The target was a SpoVG family septation protein from Planctomycetota, possibly a single domain of it. Its site comprised a strand near the N-terminus, neighbouring helices and an acidic loop near the C-terminus.

Target sequence: MIDLTDLRFTSAPPHLRASGLLGWVRFVTLDGLVIDGVGVRRTREGIFALSFPERTSRDGTRHAIVRPVDDRTRREIEDAVFDALDIDPEEVQP

Starting nanobody: QVQLVESGGGLVQVGGSLRLSCVVSGSKITNLEAGWYRQAPGKRREMVADINSDGRTTYAGSVKGRFTISRDNAKKTSYLQMNNVKPEDTGVYYCRLNLVGSYWGQGTQVTVSS

Computed backbone of the complex, before any changes:
């Protein structure tokens, strides 16, 4: 299963936080990969999600650099990250 | 739940030194974004020192060269070393932690006496 260590968080500046981008996380997988630049986002409905890094081709097409292999894996990563950030992902803000 | 507990405040003579500590509980983040603020009687709360996630520090002009912010990420603790204190340094000192939200301590009194 996913084992994340050395979690680090960098706050986004106020104008980005107002648009829902709260900051970025960096973590290390059990196998020793550093995954950096993972966005921490909050929707208008108060739902938190991770935004994994992408690159944009010259033709405008977006390609994932790294992403969870499936929804279960995404949830496991999010649960670990949100716990470290003191976020309750089941709590929906009005 | 993230909680911040300040310690180290008290009475200090002009020209003396004091070290404030802020222990963070409830977070697993290894590189704290922390700060120290102060409020003198009748004045607004002001930033004293900040340390960001990559360790860069920023200071208010009035304390630059005299105060040093540092942290021990293993202990989840930030520090404010106050050297060569002046009467105008008197006030309540608050630690701050930035995660998704901002967290504040309850404050610790520092009084500089002649």
């Amino acid at each position: 299963m996913i084992d994340l260590t050395d979690l680090r968080f960098t706050s986004a500046p106020p104008h980005l936080r107002a648009s829902g981008l709260l900051g970025w996380v960096r973590f290390v997988t059990l196998d020793g990969l550093v995954i950096d630049g993972v966005g921490v986002r909050r929707t208008r409905e108060g739902i938190f999600a991770l935004s994994f890094p992408e690159r944009t081709s010259r033709d405008g097409t977006r390609h994932a650099i790294v992403r969870p292999v499936d929804d279960r894996t995404r949830r496991e990563i999010e649960d670990a990250v949100f716990d470290a950030l003191d976020i309750d992902p089941e709590e929906v803000q009005p | 739940q993230v909680q911040l507990v300040e310690s180290g405040g008290g009475l200090v003579q002009v020209g003396g030194s004091l070290r404030l500590s802020c222990v963070v509980s409830g977070s697993k983040i290894t590189n704290l974004e922390a700060g120290w603020y102060r409020q003198a009687p009748g004045k607004r709360r002001e930033m004293v020192a900040d340390i960001n996630s990559d360790g860069r520090t920023t200071y208010a002009g009035s304390v630059k060269g005299r105060f040093t912010i540092s942290r021990d990420n293993a202990k989840k603790t930030s520090y404010l070393q106050m050297n060569n204190v002046k009467p105008e340094d008197t006030g309540v000192y608050y630690c701050r932690l930035n995660l998704v939200g901002s967290y504040w301590g309850q404050g610790t009194q520092v009084t500089v006496s002649s």

Residues are numbered sequentially along each chain, not by an antibody scheme. All structures and binding changes were computed predictions, not measurements. Each mutant was made from the running best, initially the starting nanobody, and compared with it.

S53I flagged a large possible affinity loss. In CDR2, S53 had packed against target T10 and hydrogen-bonded to it, whereas the mutant could not be placed reliably. Isoleucine lacks the hydroxyl and adds bulk, either of which might have mattered.

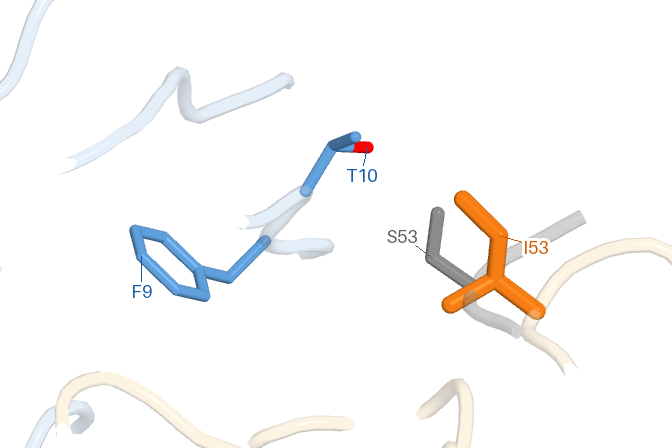
S53I is shown near target F9 and T10, with the old side chain gray, the new one orange and target residues blue, as in all close-ups. Here and below, any dashes link polar atoms that lie close in one sampled model; the description keeps to bonds found in a majority of the models.

Predicted binding after I29V was about the same. In CDR1, I29 had nestled among target L7, R8, F9, A84 and L85, while valine reached only F9. A smaller hydrophobe apparently sufficed, although the contacts did not explain why it cost so little. Isoleucine was retained.

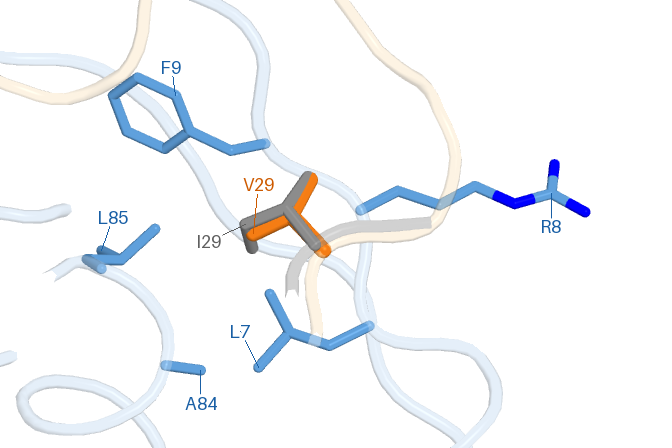
I29V is shown with target L7, R8, F9, A84 and L85.

K28Y was a predicted regression from the running best. K28, in CDR1, had formed a salt bridge with target D83 and rested against A84. The mutant's pose was uncertain, but a rigid ring may have fitted this surface less well than flexible lysine.

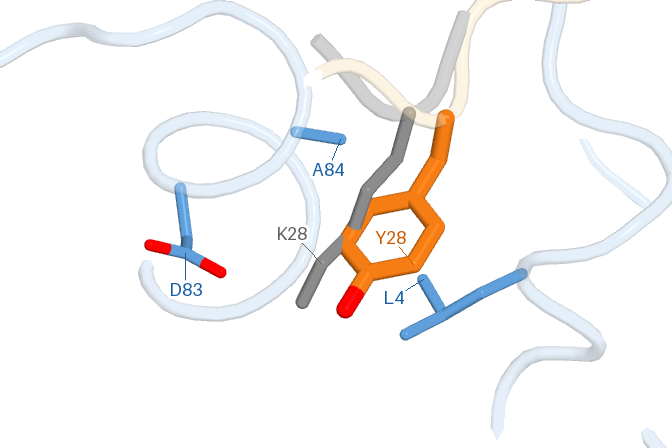
K28Y is shown with target L4, D83 and A84.

N31S+Y103F signalled a possible affinity loss, with no dependable pose. N31 in CDR1 had lain against target R8 and hydrogen-bonded to the F9 backbone, and Y103 in CDR3 had hydrogen-bonded to target D86. Serine has less reach and phenylalanine no hydroxyl, so either mutation could have been responsible.

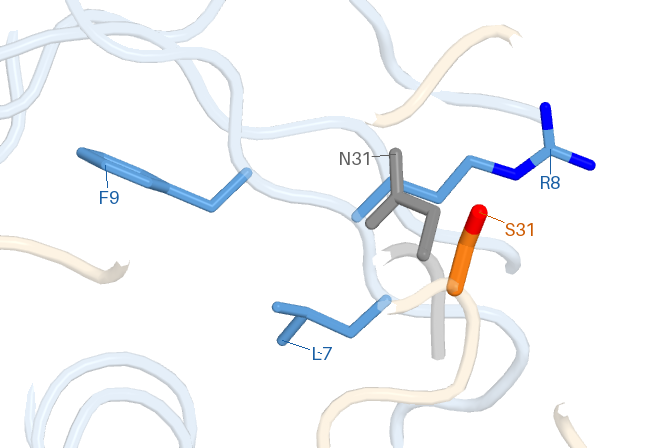
N31S is shown with target L7, R8 and F9.

Modelled binding after S53F+Y103M was much weaker, and the binder's position was unresolved. Both mutations replaced hydroxyl-bearing residues with hydrophobes, presumably sacrificing the hydrogen bonds to target T10 and D86.

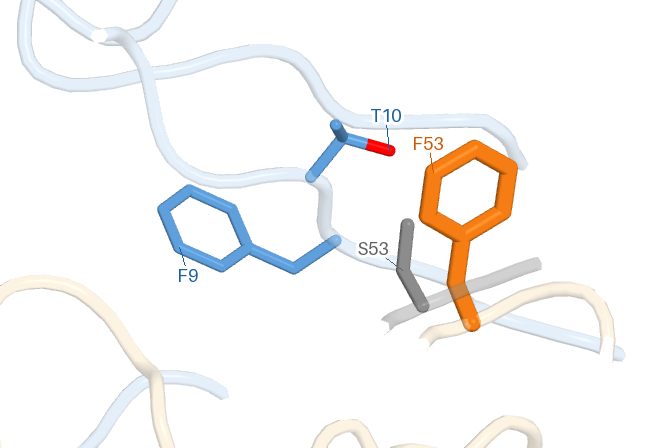
S53F is shown with target F9 and T10.

K28Y+L99F fell below the running best in the prediction and gave no trustworthy complex. L99 in CDR3 had packed against target L85. Because K28Y alone had already been unfavorable, the result said little about phenylalanine at position 99.

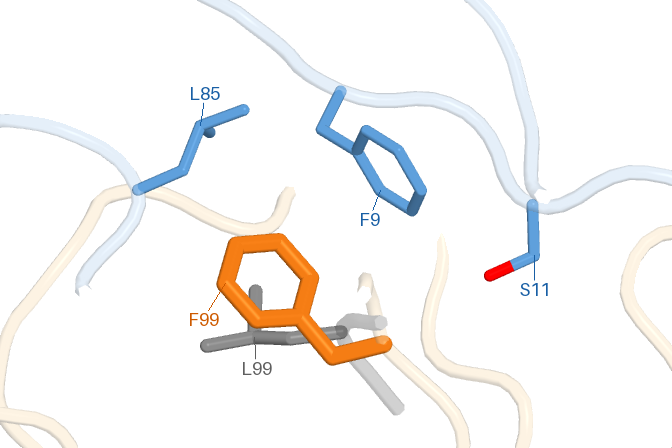
L99F is shown with target F9, S11 and L85.

I29E pointed to a large possible loss of affinity, and no convincing pose emerged. Glutamate would have put a charge among target L7, F9, A84 and L85, where shedding its water would be costly. Together with I29V, this suggested that nonpolar character mattered more than a small loss of volume.

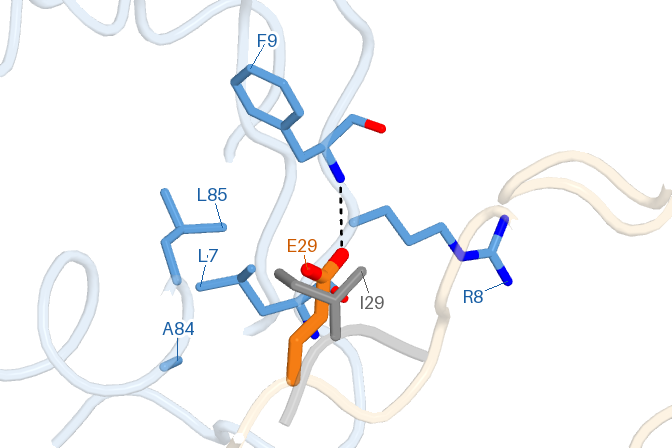
I29E is shown with target L7, R8, F9, A84 and L85.

Computed binding after V100K+G101R, both in CDR3, was essentially unchanged. K100 kept valine's backbone hydrogen bond to target R17 and its packing on I87, but traded L85 for packing and a hydrogen bond at D86. R101, like glycine, only grazed target R17, while binder L99 gained a backbone hydrogen bond to that residue. Neither new charge formed a salt bridge, and the pair was dropped.

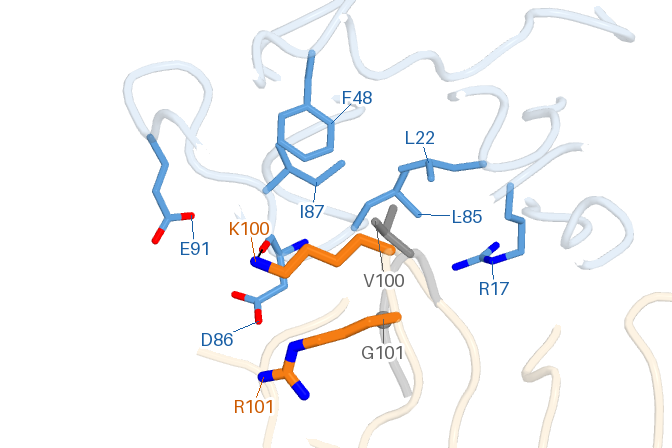
V100K+G101R is shown with target R17, L22, F48, L85, D86, I87 and E91.

T30Y+G101R was a predicted improvement and became the running best. In CDR1, Y30 gave up threonine's contacts with target D6 and packed on R8 instead, preserving the backbone-to-backbone hydrogen bond with L7. R101 now formed a salt bridge with target D86 and hydrogen-bonded to its backbone. Both the ring against arginine and the charge pairing were plausible contributors.

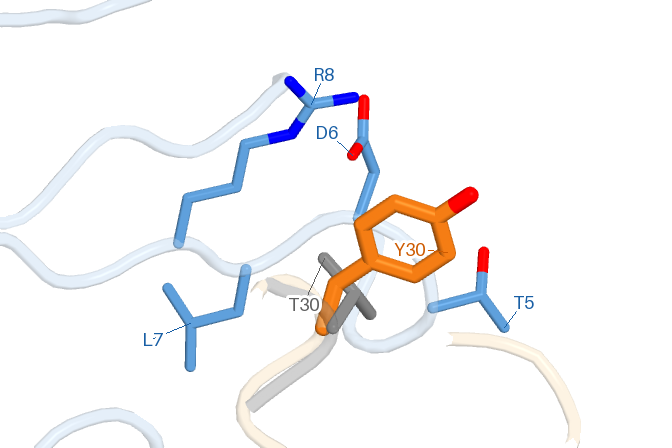
T30Y is shown with target T5, D6, L7 and R8.

S27T+D54G flagged a large possible affinity gain, and both mutations were carried forward. T27 in CDR1 kept serine's hydrogen bond to the target A84 backbone, and position 54 in CDR2 made no lasting contact before or after. Binder R101 switched its salt bridge from target D86 to E91, and binder K28 lost its bridge to D83. These contacts did not readily explain the gain, which might have reflected altered loop shape or less negative charge facing an acidic target.

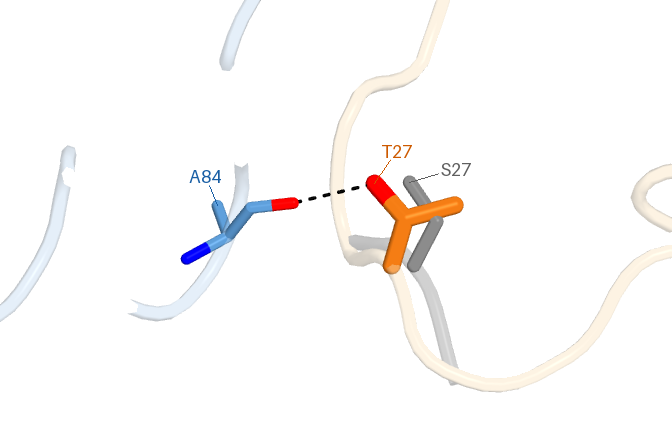
S27T is shown with target A84.

Binding after Y30H+S53N was predicted to be much weaker. H30 kept the backbone pairing with target L7 but packed on D6 instead of R8. N53 still touched target T10, yet hydrogen-bonded to the F9 and S11 backbones instead. Binder E33 lost its hydrogen bonds to target S11 and binder K28 left A84, although R101 regained its bridge to D86. The new bonds apparently did not compensate for the old.

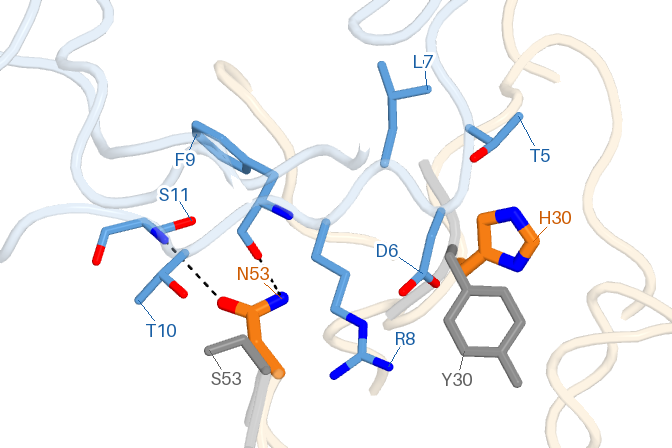
Y30H+S53N is shown along the target segment from T5 to S11.

G26Y+R101K was modelled as a steep regression. In CDR1, G26 had brushed target D86, whereas tyrosine found no stable partner. K101 lost arginine's bonds to target E91 and the D86 backbone. Binder V2, in the framework, also lost its backbone hydrogen bond to D86, and I29 its contact with target R8. Lysine may have lacked the reach of arginine, or replacing glycine may have strained CDR1.

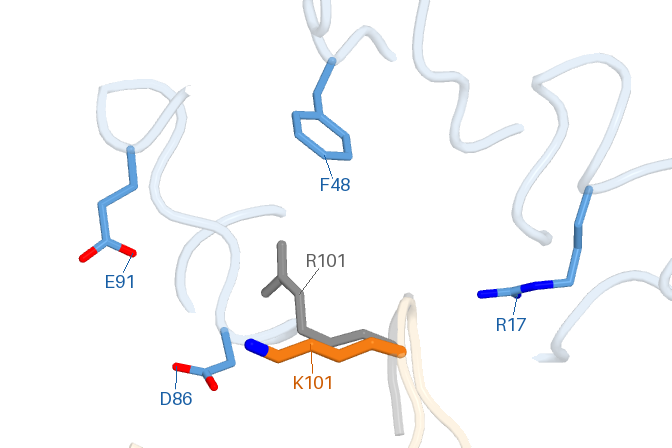
R101K is shown with target R17, F48, D86 and E91.

K28F+Y30R indicated a large possible drop in affinity, with no reliable placement. K28 had rested on target A84, and Y30 on R8. The mutant again put a ring at position 28 and could have set a positive charge against target R8, but these effects were not separable.

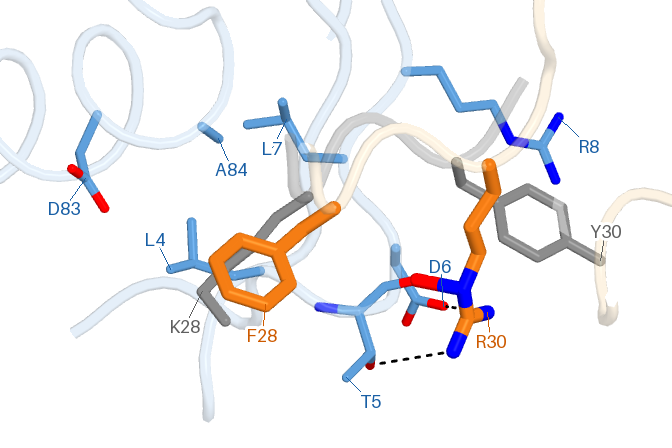
K28F+Y30R is shown with target L4 through R8, D83 and A84.

Predicted binding after N98L was stronger, making this the running best. In CDR3, asparagine had only skimmed target F9 and S11, whereas leucine packed against S11. Binder L99 gained a backbone hydrogen bond to target R17, while V100 lost contact with F9. Replacing an underused amide with a hydrophobe probably seated the loop better.

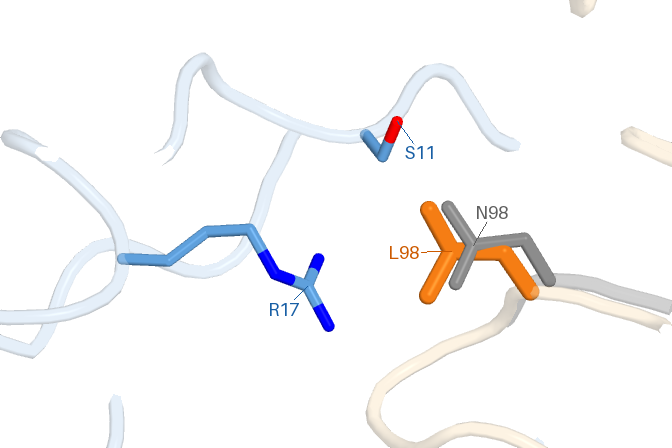
N98L is shown with target S11 and R17.

L98P was a severe predicted regression and left the pose in doubt. Proline could not be expected to reproduce leucine's packing on target S11. It also restricts the backbone and lacks an amide hydrogen, so it may have distorted CDR3.

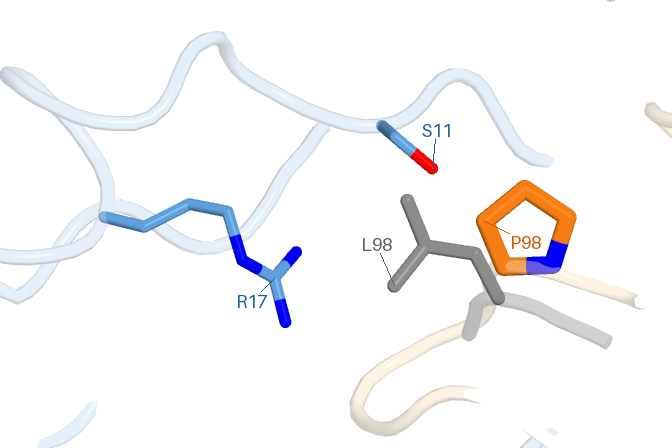
L98P is shown with target S11 and R17.

S102D suggested little or no change in predicted affinity and was not kept. Neither residue at this CDR3 position made steady contact with the target, which probably explained the tolerance, although binder L99 lost its packing on target L85.

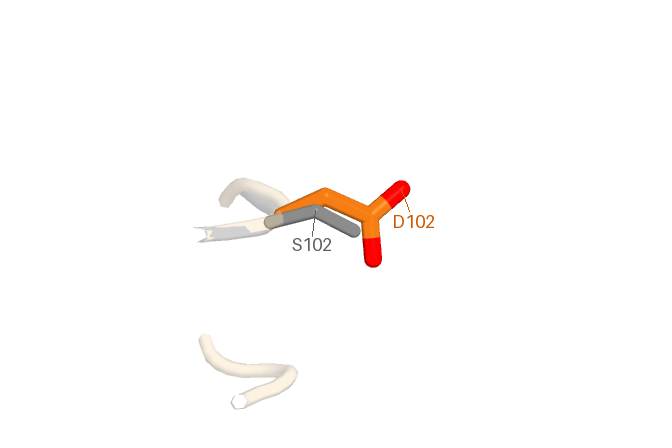
S102D is shown with no target residue close enough to be drawn.

Computed binding after N31S+Y103K was far weaker, and the complex was poorly defined. Serine again shortened the residue facing target R8 and F9. Lysine might have paired with target D86, but could not supply tyrosine's ring. Neither mutation was tested alone.

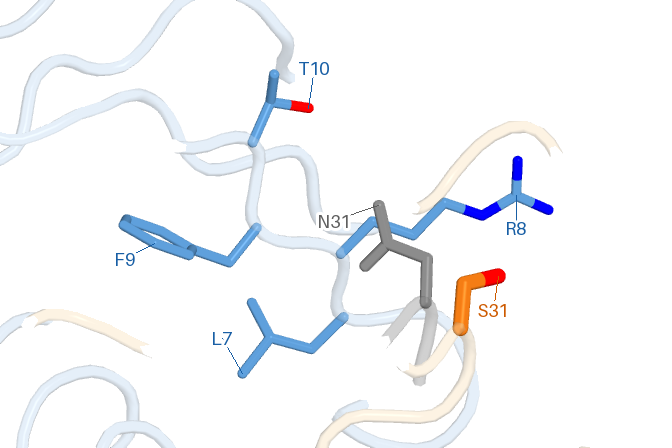
N31S is shown with target L7, R8, F9 and T10.

I29Y+Y30H fell far below the running best in the prediction, without a credible pose. Tyrosine may have been too large or polar for the space between target L7, F9 and L85, while histidine offered a smaller ring to target R8.

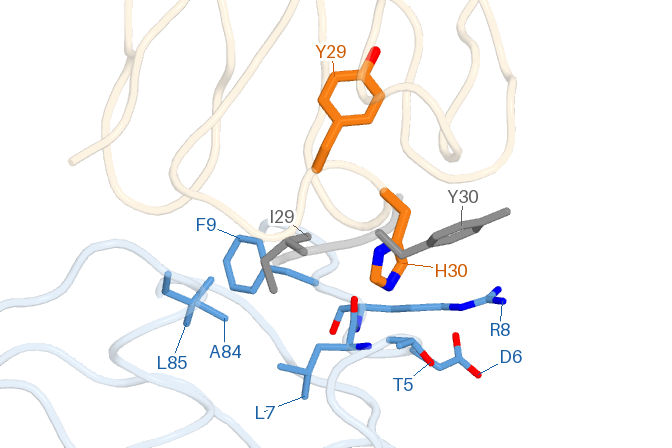
I29Y+Y30H is laid onto the earlier design's pose, with target T5 through F9, A84 and L85.

The best design overall carried S27T+T30Y+D54G+N98L+G101R. It was predicted to bind far better than the starting nanobody, with a confidently modelled interface.

Final nanobody: QVQLVESGGGLVQVGGSLRLSCVVSGTKIYNLEAGWYRQAPGKRREMVADINSGGRTTYAGSVKGRFTISRDNAKKTSYLQMNNVKPEDTGVYYCRLLLVRSYWGQGTQVTVSS

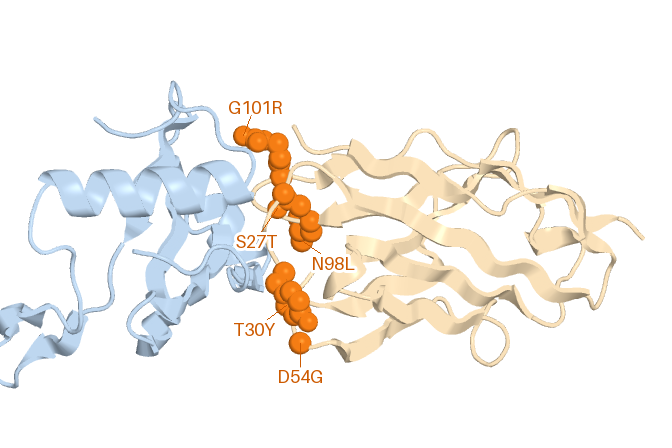
The final complex is shown with the target pale blue, the binder pale orange and side chains that differ from the start as orange spheres.

Against this target, the predictions favored a nonpolar centre with polar contacts around it. Binder position 29 suited isoleucine or valine, facing the patch around target F9 and L85. Leucine suited position 98 against target S11, while L99 and V100 together covered target L22, F48, L85 and I87 and offered their backbones to R17. Along the target strand from L7 to S11, the favored arrangement used binder Y30, N31, E33 and a small hydroxyl-bearing residue at 53. Near the acidic loop, it used binder T27 at the target A84 backbone, R101 at D86 and E91, and Y103 at D86. Tyrosine at 30, arginine at 101, threonine at 27 and glycine at 54 were supported only in pairs.

The predictions disfavored a negative charge at binder position 29, tyrosine at 28, isoleucine at 53 and proline at 98. Combined mutants also cautioned against rings at 26, 28 or 29, other larger residues at 53, and replacing Y30, N31, R101 or Y103.